Student: The target is a heavy-metal-associated domain-containing protein from Burkholderiales.

Target sequence: MAADTPVTFTPQTPPGVVLAHFRPWLTIAHQVPGRLRLKLGKGALNGVSFDGPEGRSEAITTALRRIRGVKNISWNLLARSCTIEYDPAVIPNAAWPDLLANADTPAAQTLRTILDEAHEQLRHAAP

Starting minibinder: SRREELLRRIESFPEWAQRQLRQILEEVERRGRISEEEKEQVKIAYFFGKGGFNPEEYERFVELLREVN

How does this design sit on the target?

Tutor: Its second and third helices form the interface. Binder W16, Q20, L21, I24, Q41, I44, A45 and F48 gather around the target's W75 to R80 stretch. Binder F47 rests on target L45, V48 and F50, while binder E37 forms salt bridges with target K42 and R80. All structures and binding outcomes here are computed, with nothing measured in the lab.

Student: Step 1 is W16L. This second-helix tryptophan lies against target W75 and L77. Is the variant a weaker or stronger partner?

Tutor: Weaker, the prediction suggests, and it has no reliable pose. Leucine is hydrophobic too, but may lack the broad aromatic face this spot seems to favor.

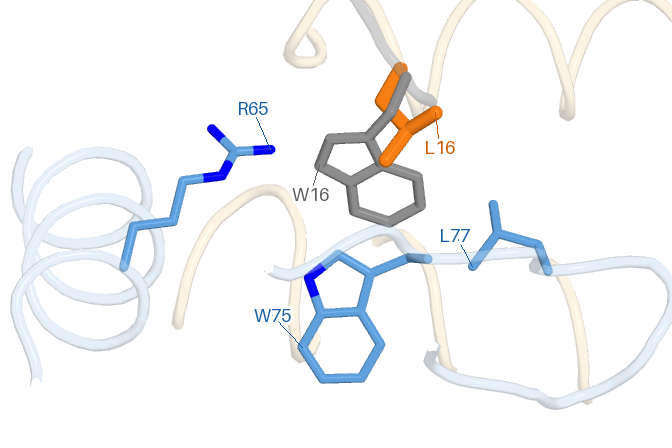
W16L beside target R65, W75 and L77, with the old side chain gray, the new one orange and target residues blue. The close-ups each come from a single predicted structure, whose polar contacts are dashed; the discussion ignores those that don't recur across predictions.

Student: Step 2 pairs W16R, at that same spot, with G52V, in a binder loop that grazes target F50. Is binding increased, decreased or unchanged?

Tutor: Decreased, as modelled, with the binder's placement uncertain. Losing the aromatic ring again could explain it, though the valine may contribute.

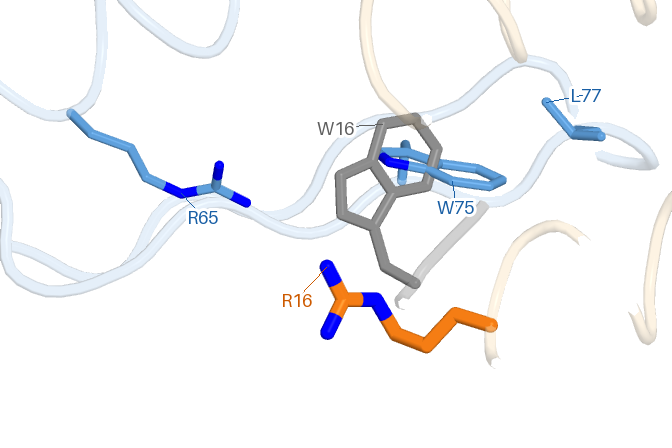
W16R near target R65, W75 and L77.

Student: Step 3 is Q23E, at a second-helix glutamine that only brushes target L78. Is this a gain-of-binding variant?

Tutor: No, the predicted effect is neutral. Glutamate makes equally little contact, so the charge probably matters little at this edge. The start remains the running best.

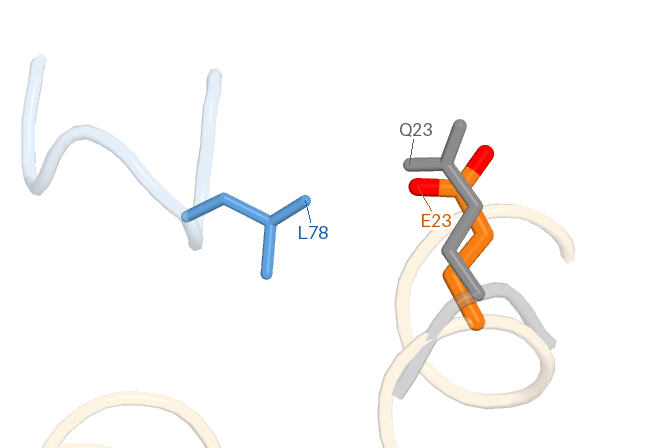
Q23E beside target L78.

Student: Step 4 is G52F, at the loop glycine near target F50. If built, would it beat the running best?

Tutor: Probably not; they are expected to be even. The ring reaches the target's D51, G52 and E54, but binder I24 loses target L78. These changes may cancel, and the mutation is not kept.

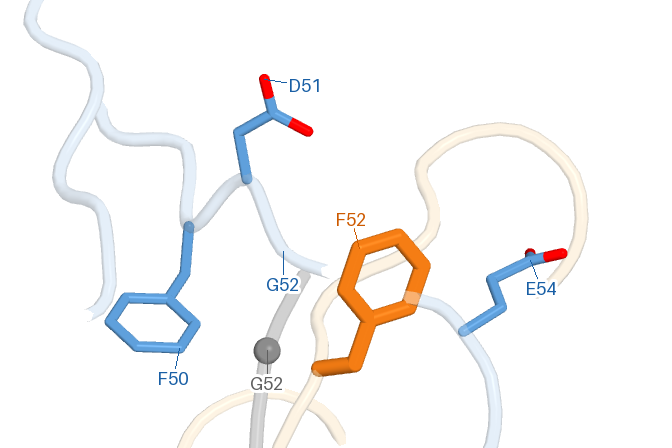
Binder G52F with the target's F50, D51, G52 and E54.

Student: Step 5 is Q20Y. This second-helix glutamine hydrogen-bonds to the backbone of target W75 and L77 and leans on target N76 and L77. True or false: variant and running best bind about equally?

Tutor: False; the variant is predicted to bind worse, and no clear pose emerges. Glutamine's amide can both donate and accept hydrogen bonds, in a geometry tyrosine probably cannot copy.

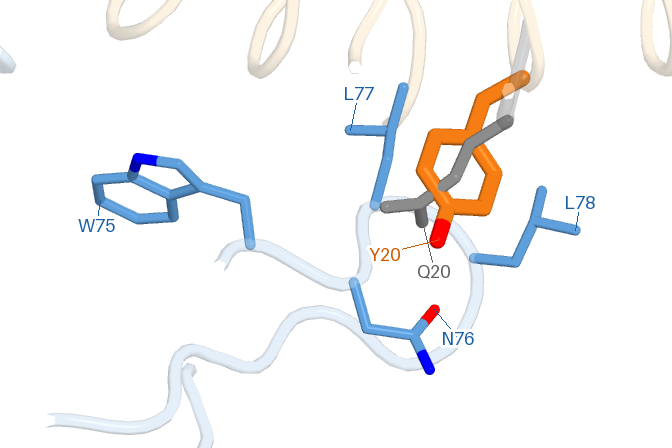
Q20Y with target W75, N76, L77 and L78.

Student: Step 6 combines I44N and F53V. The third-helix isoleucine nestles among target L45, L77 and R80, while the loop phenylalanine skims target V48, S49 and F50. What's the binding outcome?

Tutor: A large predicted reduction, with no dependable pose. A polar amide among leucines is a plausible cause, but the two mutations cannot be separated.

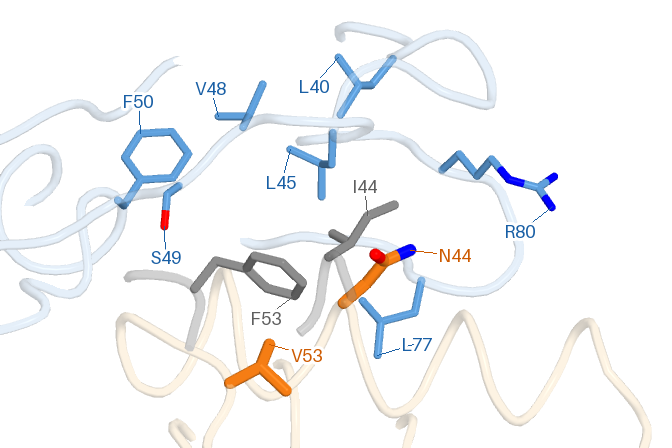
I44N and F53V with target L45, V48, F50, L77 and R80.

Student: Step 7 reverses two charges with E40K and K50E. The third-helix glutamate hydrogen-bonds to the backbone of target G43, and the loop lysine just reaches target S57. Weaker or stronger?

Tutor: Weaker, it appears from the prediction, and the new contacts are unclear. Lysine at binder position 40 might be repelled by target K42 and R80, although either mutation could be responsible.

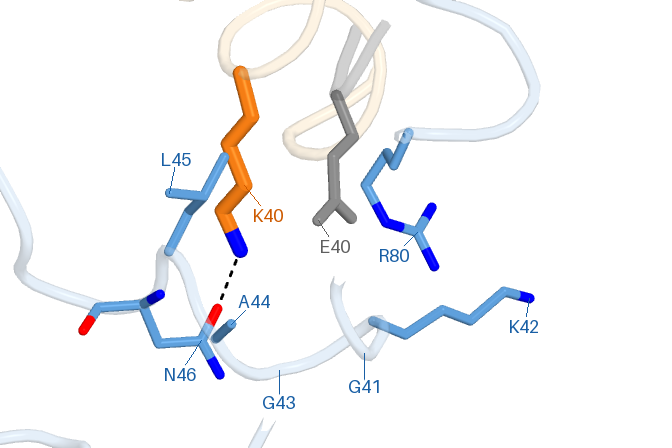
E40K near target K42, G43 and R80.

Student: Step 8 is K43S, where the third-helix lysine lies against target L45. How would you classify the effect?

Tutor: Predicted binding is decreased, and the pose is unresolved. Lysine's long hydrocarbon stem can cover a leucine, and serine is probably too short for that.

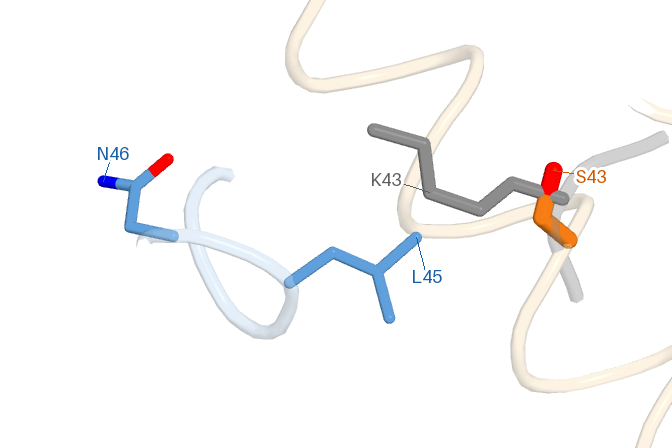
K43S beside target L45 and N46.

Student: Step 9 joins Q20A and I44E, replacing the glutamine bonded to the target backbone and the isoleucine among target L45, L77 and R80. Does it gain binding?

Tutor: No, it is predicted to lose a great deal, and cannot be placed reliably. Alanine cannot make the amide's hydrogen bonds, and glutamate puts charge beside leucines. Either or both could be costly.

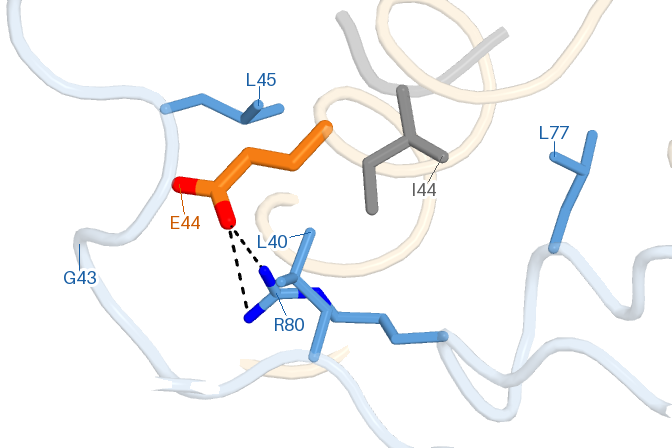
I44E among target L40, L45, L77 and R80.

Student: Step 10 is F48L, at a third-helix ring resting on target W75. Would this variant beat the running best?

Tutor: Probably not; they are modelled as even, so it is not kept. Leucine still meets target W75, suggesting that an aromatic ring is optional here. Binder Q23 gains contact with target L78, while binder L21 loses target L77.

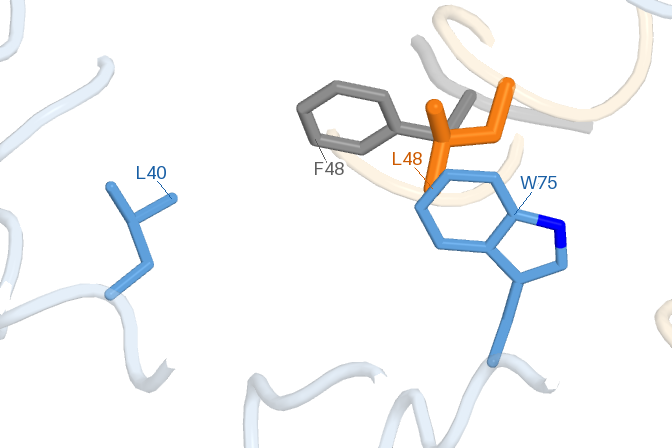
F48L with target L40 and W75.

Student: Step 11 combines L21F and F48V, whose original side chains touch target L77 and W75, respectively. My claim is that binding stays about equal. True or false?

Tutor: False; computed binding is worse, with no settled pose. Valine may fall short where leucine reaches, or the new phenylalanine may crowd target L77.

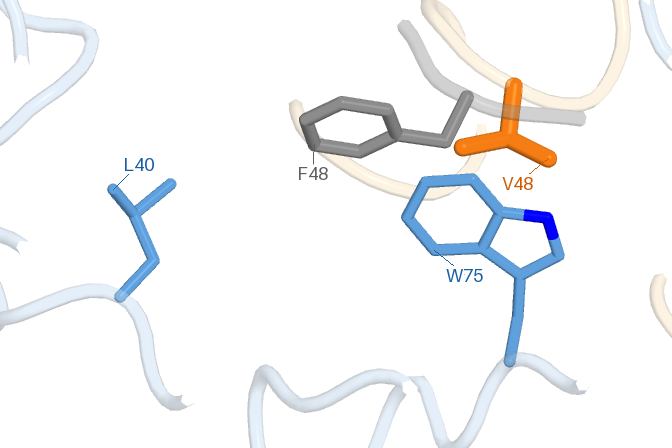
F48V with target L40 and W75.

Student: Step 12, still from the starting design, is E40V, replacing the glutamate bonded to the backbone of target G43. What's the outcome?

Tutor: A large predicted improvement, making this the running best. Valine sits against target K42 and R80, probably along their hydrocarbon stems. Binder I44 gains target L40 and W75, and binder F47 gains target I60, though binder Q20 and L21 lose packing on target N76 and L77, respectively. A compact nonpolar residue may let the third helix seat more snugly.

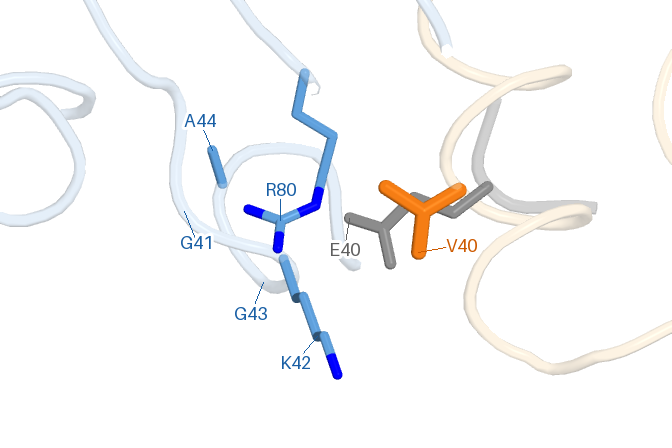
E40V near target K42, G43 and R80.

Student: Step 13 adds Q41W. This third-helix glutamine contacts target L77 and L78 and hydrogen-bonds to the latter's backbone. Is the variant a weaker or stronger partner?

Tutor: Much weaker, by prediction, with no trustworthy pose. Tryptophan probably forfeits that bond and is too bulky for the space.

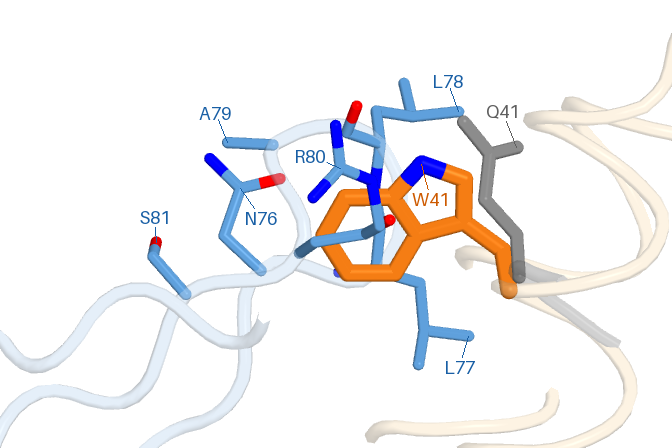
Q41W laid onto the earlier design's pose, near target L77, L78 and R80.

Student: Step 14 is F48W with F53R. In the running best, binder F48 touches target I60 and W75, and its backbone bonds to target T61. Binder F53 lies along target V48, S49 and F50, sharing a backbone hydrogen bond with the last. Increased, decreased or unchanged?

Tutor: Sharply decreased in the prediction, with the pose in doubt. Tryptophan may overfill its site, and arginine may suit the largely nonpolar patch poorly, but neither is tested alone.

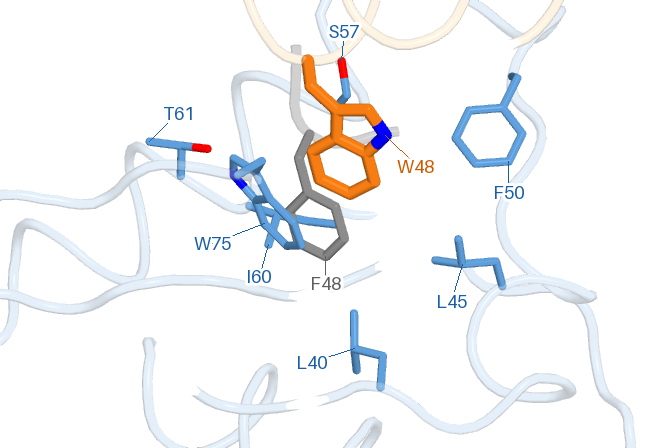
F48W among target L45, I60, T61 and W75.

Student: Step 15 changes that same loop phenylalanine with F53M and adds K50T, where the lysine now shares a backbone hydrogen bond with target I60. Should this count as a gain?

Tutor: No, predicted binding falls steeply, and no firm pose remains. Both new residues could still make backbone bonds, so the cause is unclear. The loop may change shape.

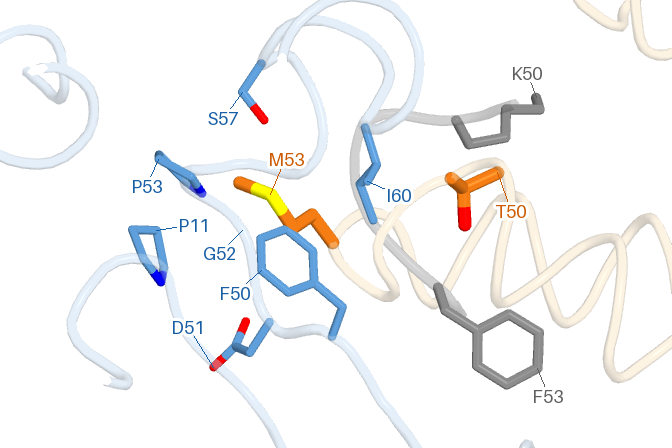
F53M and K50T laid onto the earlier design's pose, near target F50, S57 and I60.

Student: Step 16 is Q20F, at the glutamine still bonded to the backbone of target W75 and L77. If built, would it win?

Tutor: Probably not; it is expected to fall short. The ring contacts target W75 through L78 but makes neither hydrogen bond, and binder V40 loses target R80. Together with Q20Y, this suggests that bulk cannot replace the amide.

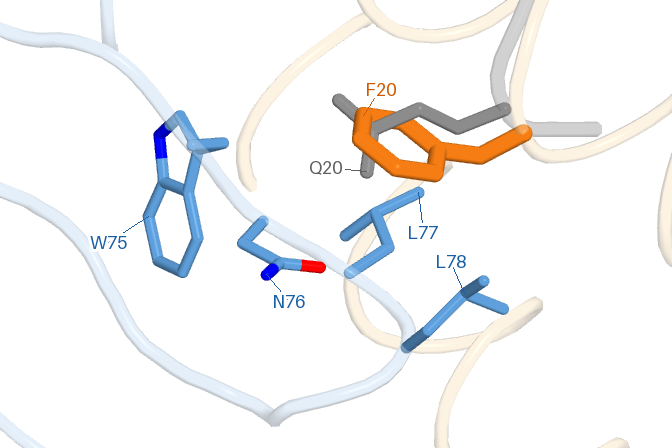
Q20F with target W75, N76, L77 and L78.

Student: Step 17 pairs G49L, in the third helix, with G52Q, in the loop. These glycines scarcely contact target A59 and F50, respectively. True or false: binding stays about equal?

Tutor: False; the variant is predicted to bind better, and both mutations carry forward. Leucine settles against target W75, while glutamine only grazes target G55 and R56. Binder L21 and Q23 pick up target L77 and L78, respectively, and binder K43 bonds to the backbone of target L45. In exchange, binder W16 loses target L77, binder I44 loses target L45, and binder F53 loses its backbone bond. The leucine's packing is a plausible reason, but its effect is not isolated.

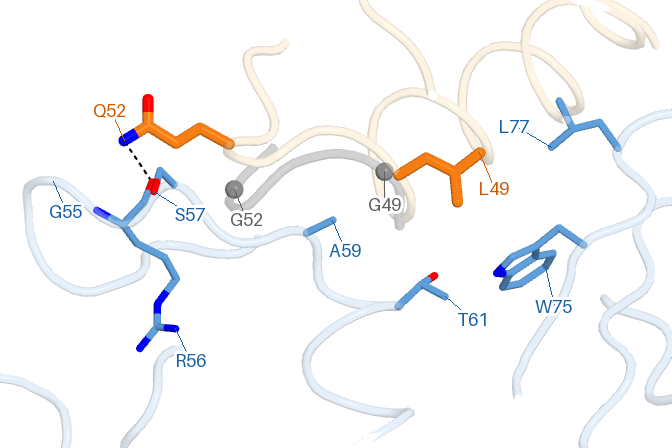
G49L and G52Q with target G55, R56, A59 and W75.

Student: Step 18 is F53E, at a loop ring that now only brushes target V48. What happens to binding?

Tutor: A predicted reduction. Glutamate makes only glancing contact with target R56 and S57, and binder F48 gains a backbone bond to target I60. These contacts don't explain the loss.

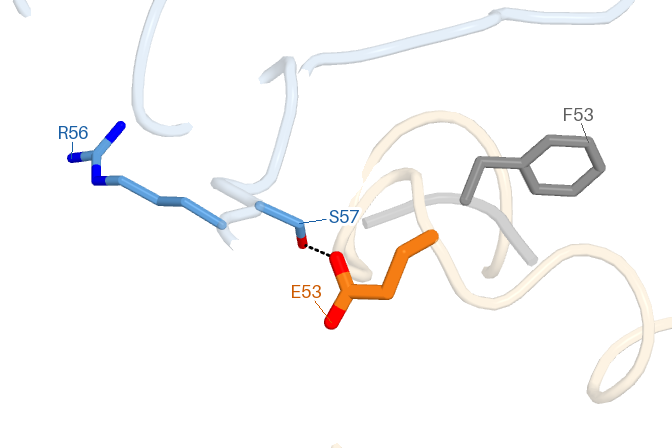
F53E near target R56 and S57, with the old binder laid onto the new pose.

Student: Step 19 is W16Y, where the tryptophan now rests only on target W75. Weaker or stronger?

Tutor: Stronger, according to the prediction, so it is kept. Tyrosine lies against target S74 and W75 and hydrogen-bonds to the latter's backbone, while binder L49 gains target T61. It probably preserves aromatic packing while adding a well-placed hydroxyl.

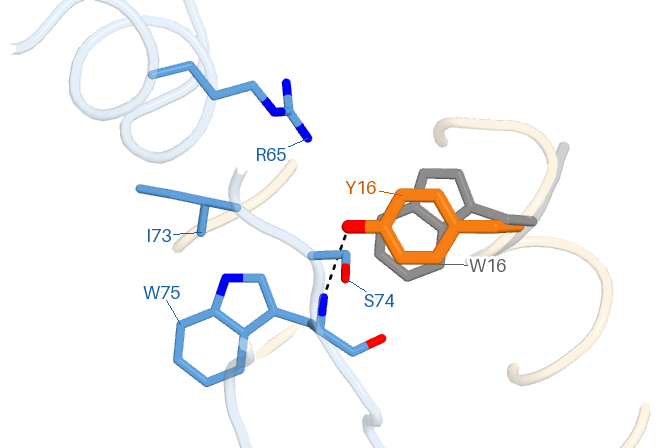
W16Y with target R65, I73, S74 and W75.

Student: Which design is best overall?

Tutor: The one carrying W16Y, E40V, G49L and G52Q. Its interface is modelled with confidence, and its predicted binding is far better than the start's.

Final sequence: SRREELLRRIESFPEYAQRQLRQILEEVERRGRISEEEKVQVKIAYFFLKGQFNPEEYERFVELLREVN

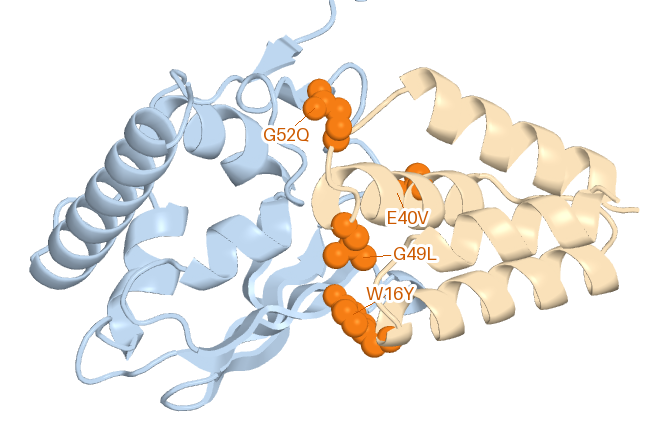
The final complex, with the target pale blue, the binder pale orange and side chains that differ from the start as orange spheres.

Student: So what does this target want from a binder?

Tutor: The predictions favor nonpolar packing combined with hydrogen bonds to the target's backbone. Binder Y16, Q20 and Q41 supply those bonds at target W75, L77 and L78. Hydrophobic residues at binder positions 44, 47, 48 and 49 cover target L40, L45, F50, I60, W75 and L77, with leucine tolerated at 48 in the starting design. A compact nonpolar residue suits binder position 40, beside target K42 and R80, and a long side chain suits position 43, over target L45.

On the binder, the predictions argue against losing the aromatic ring at 16, replacing the glutamines at 20 or 41 with rings, or putting glutamate at 53. Polar residues at 44, valine or tryptophan at 48, and other replacements at 50 and 53 also look unfavorable, though that evidence comes only from paired mutations.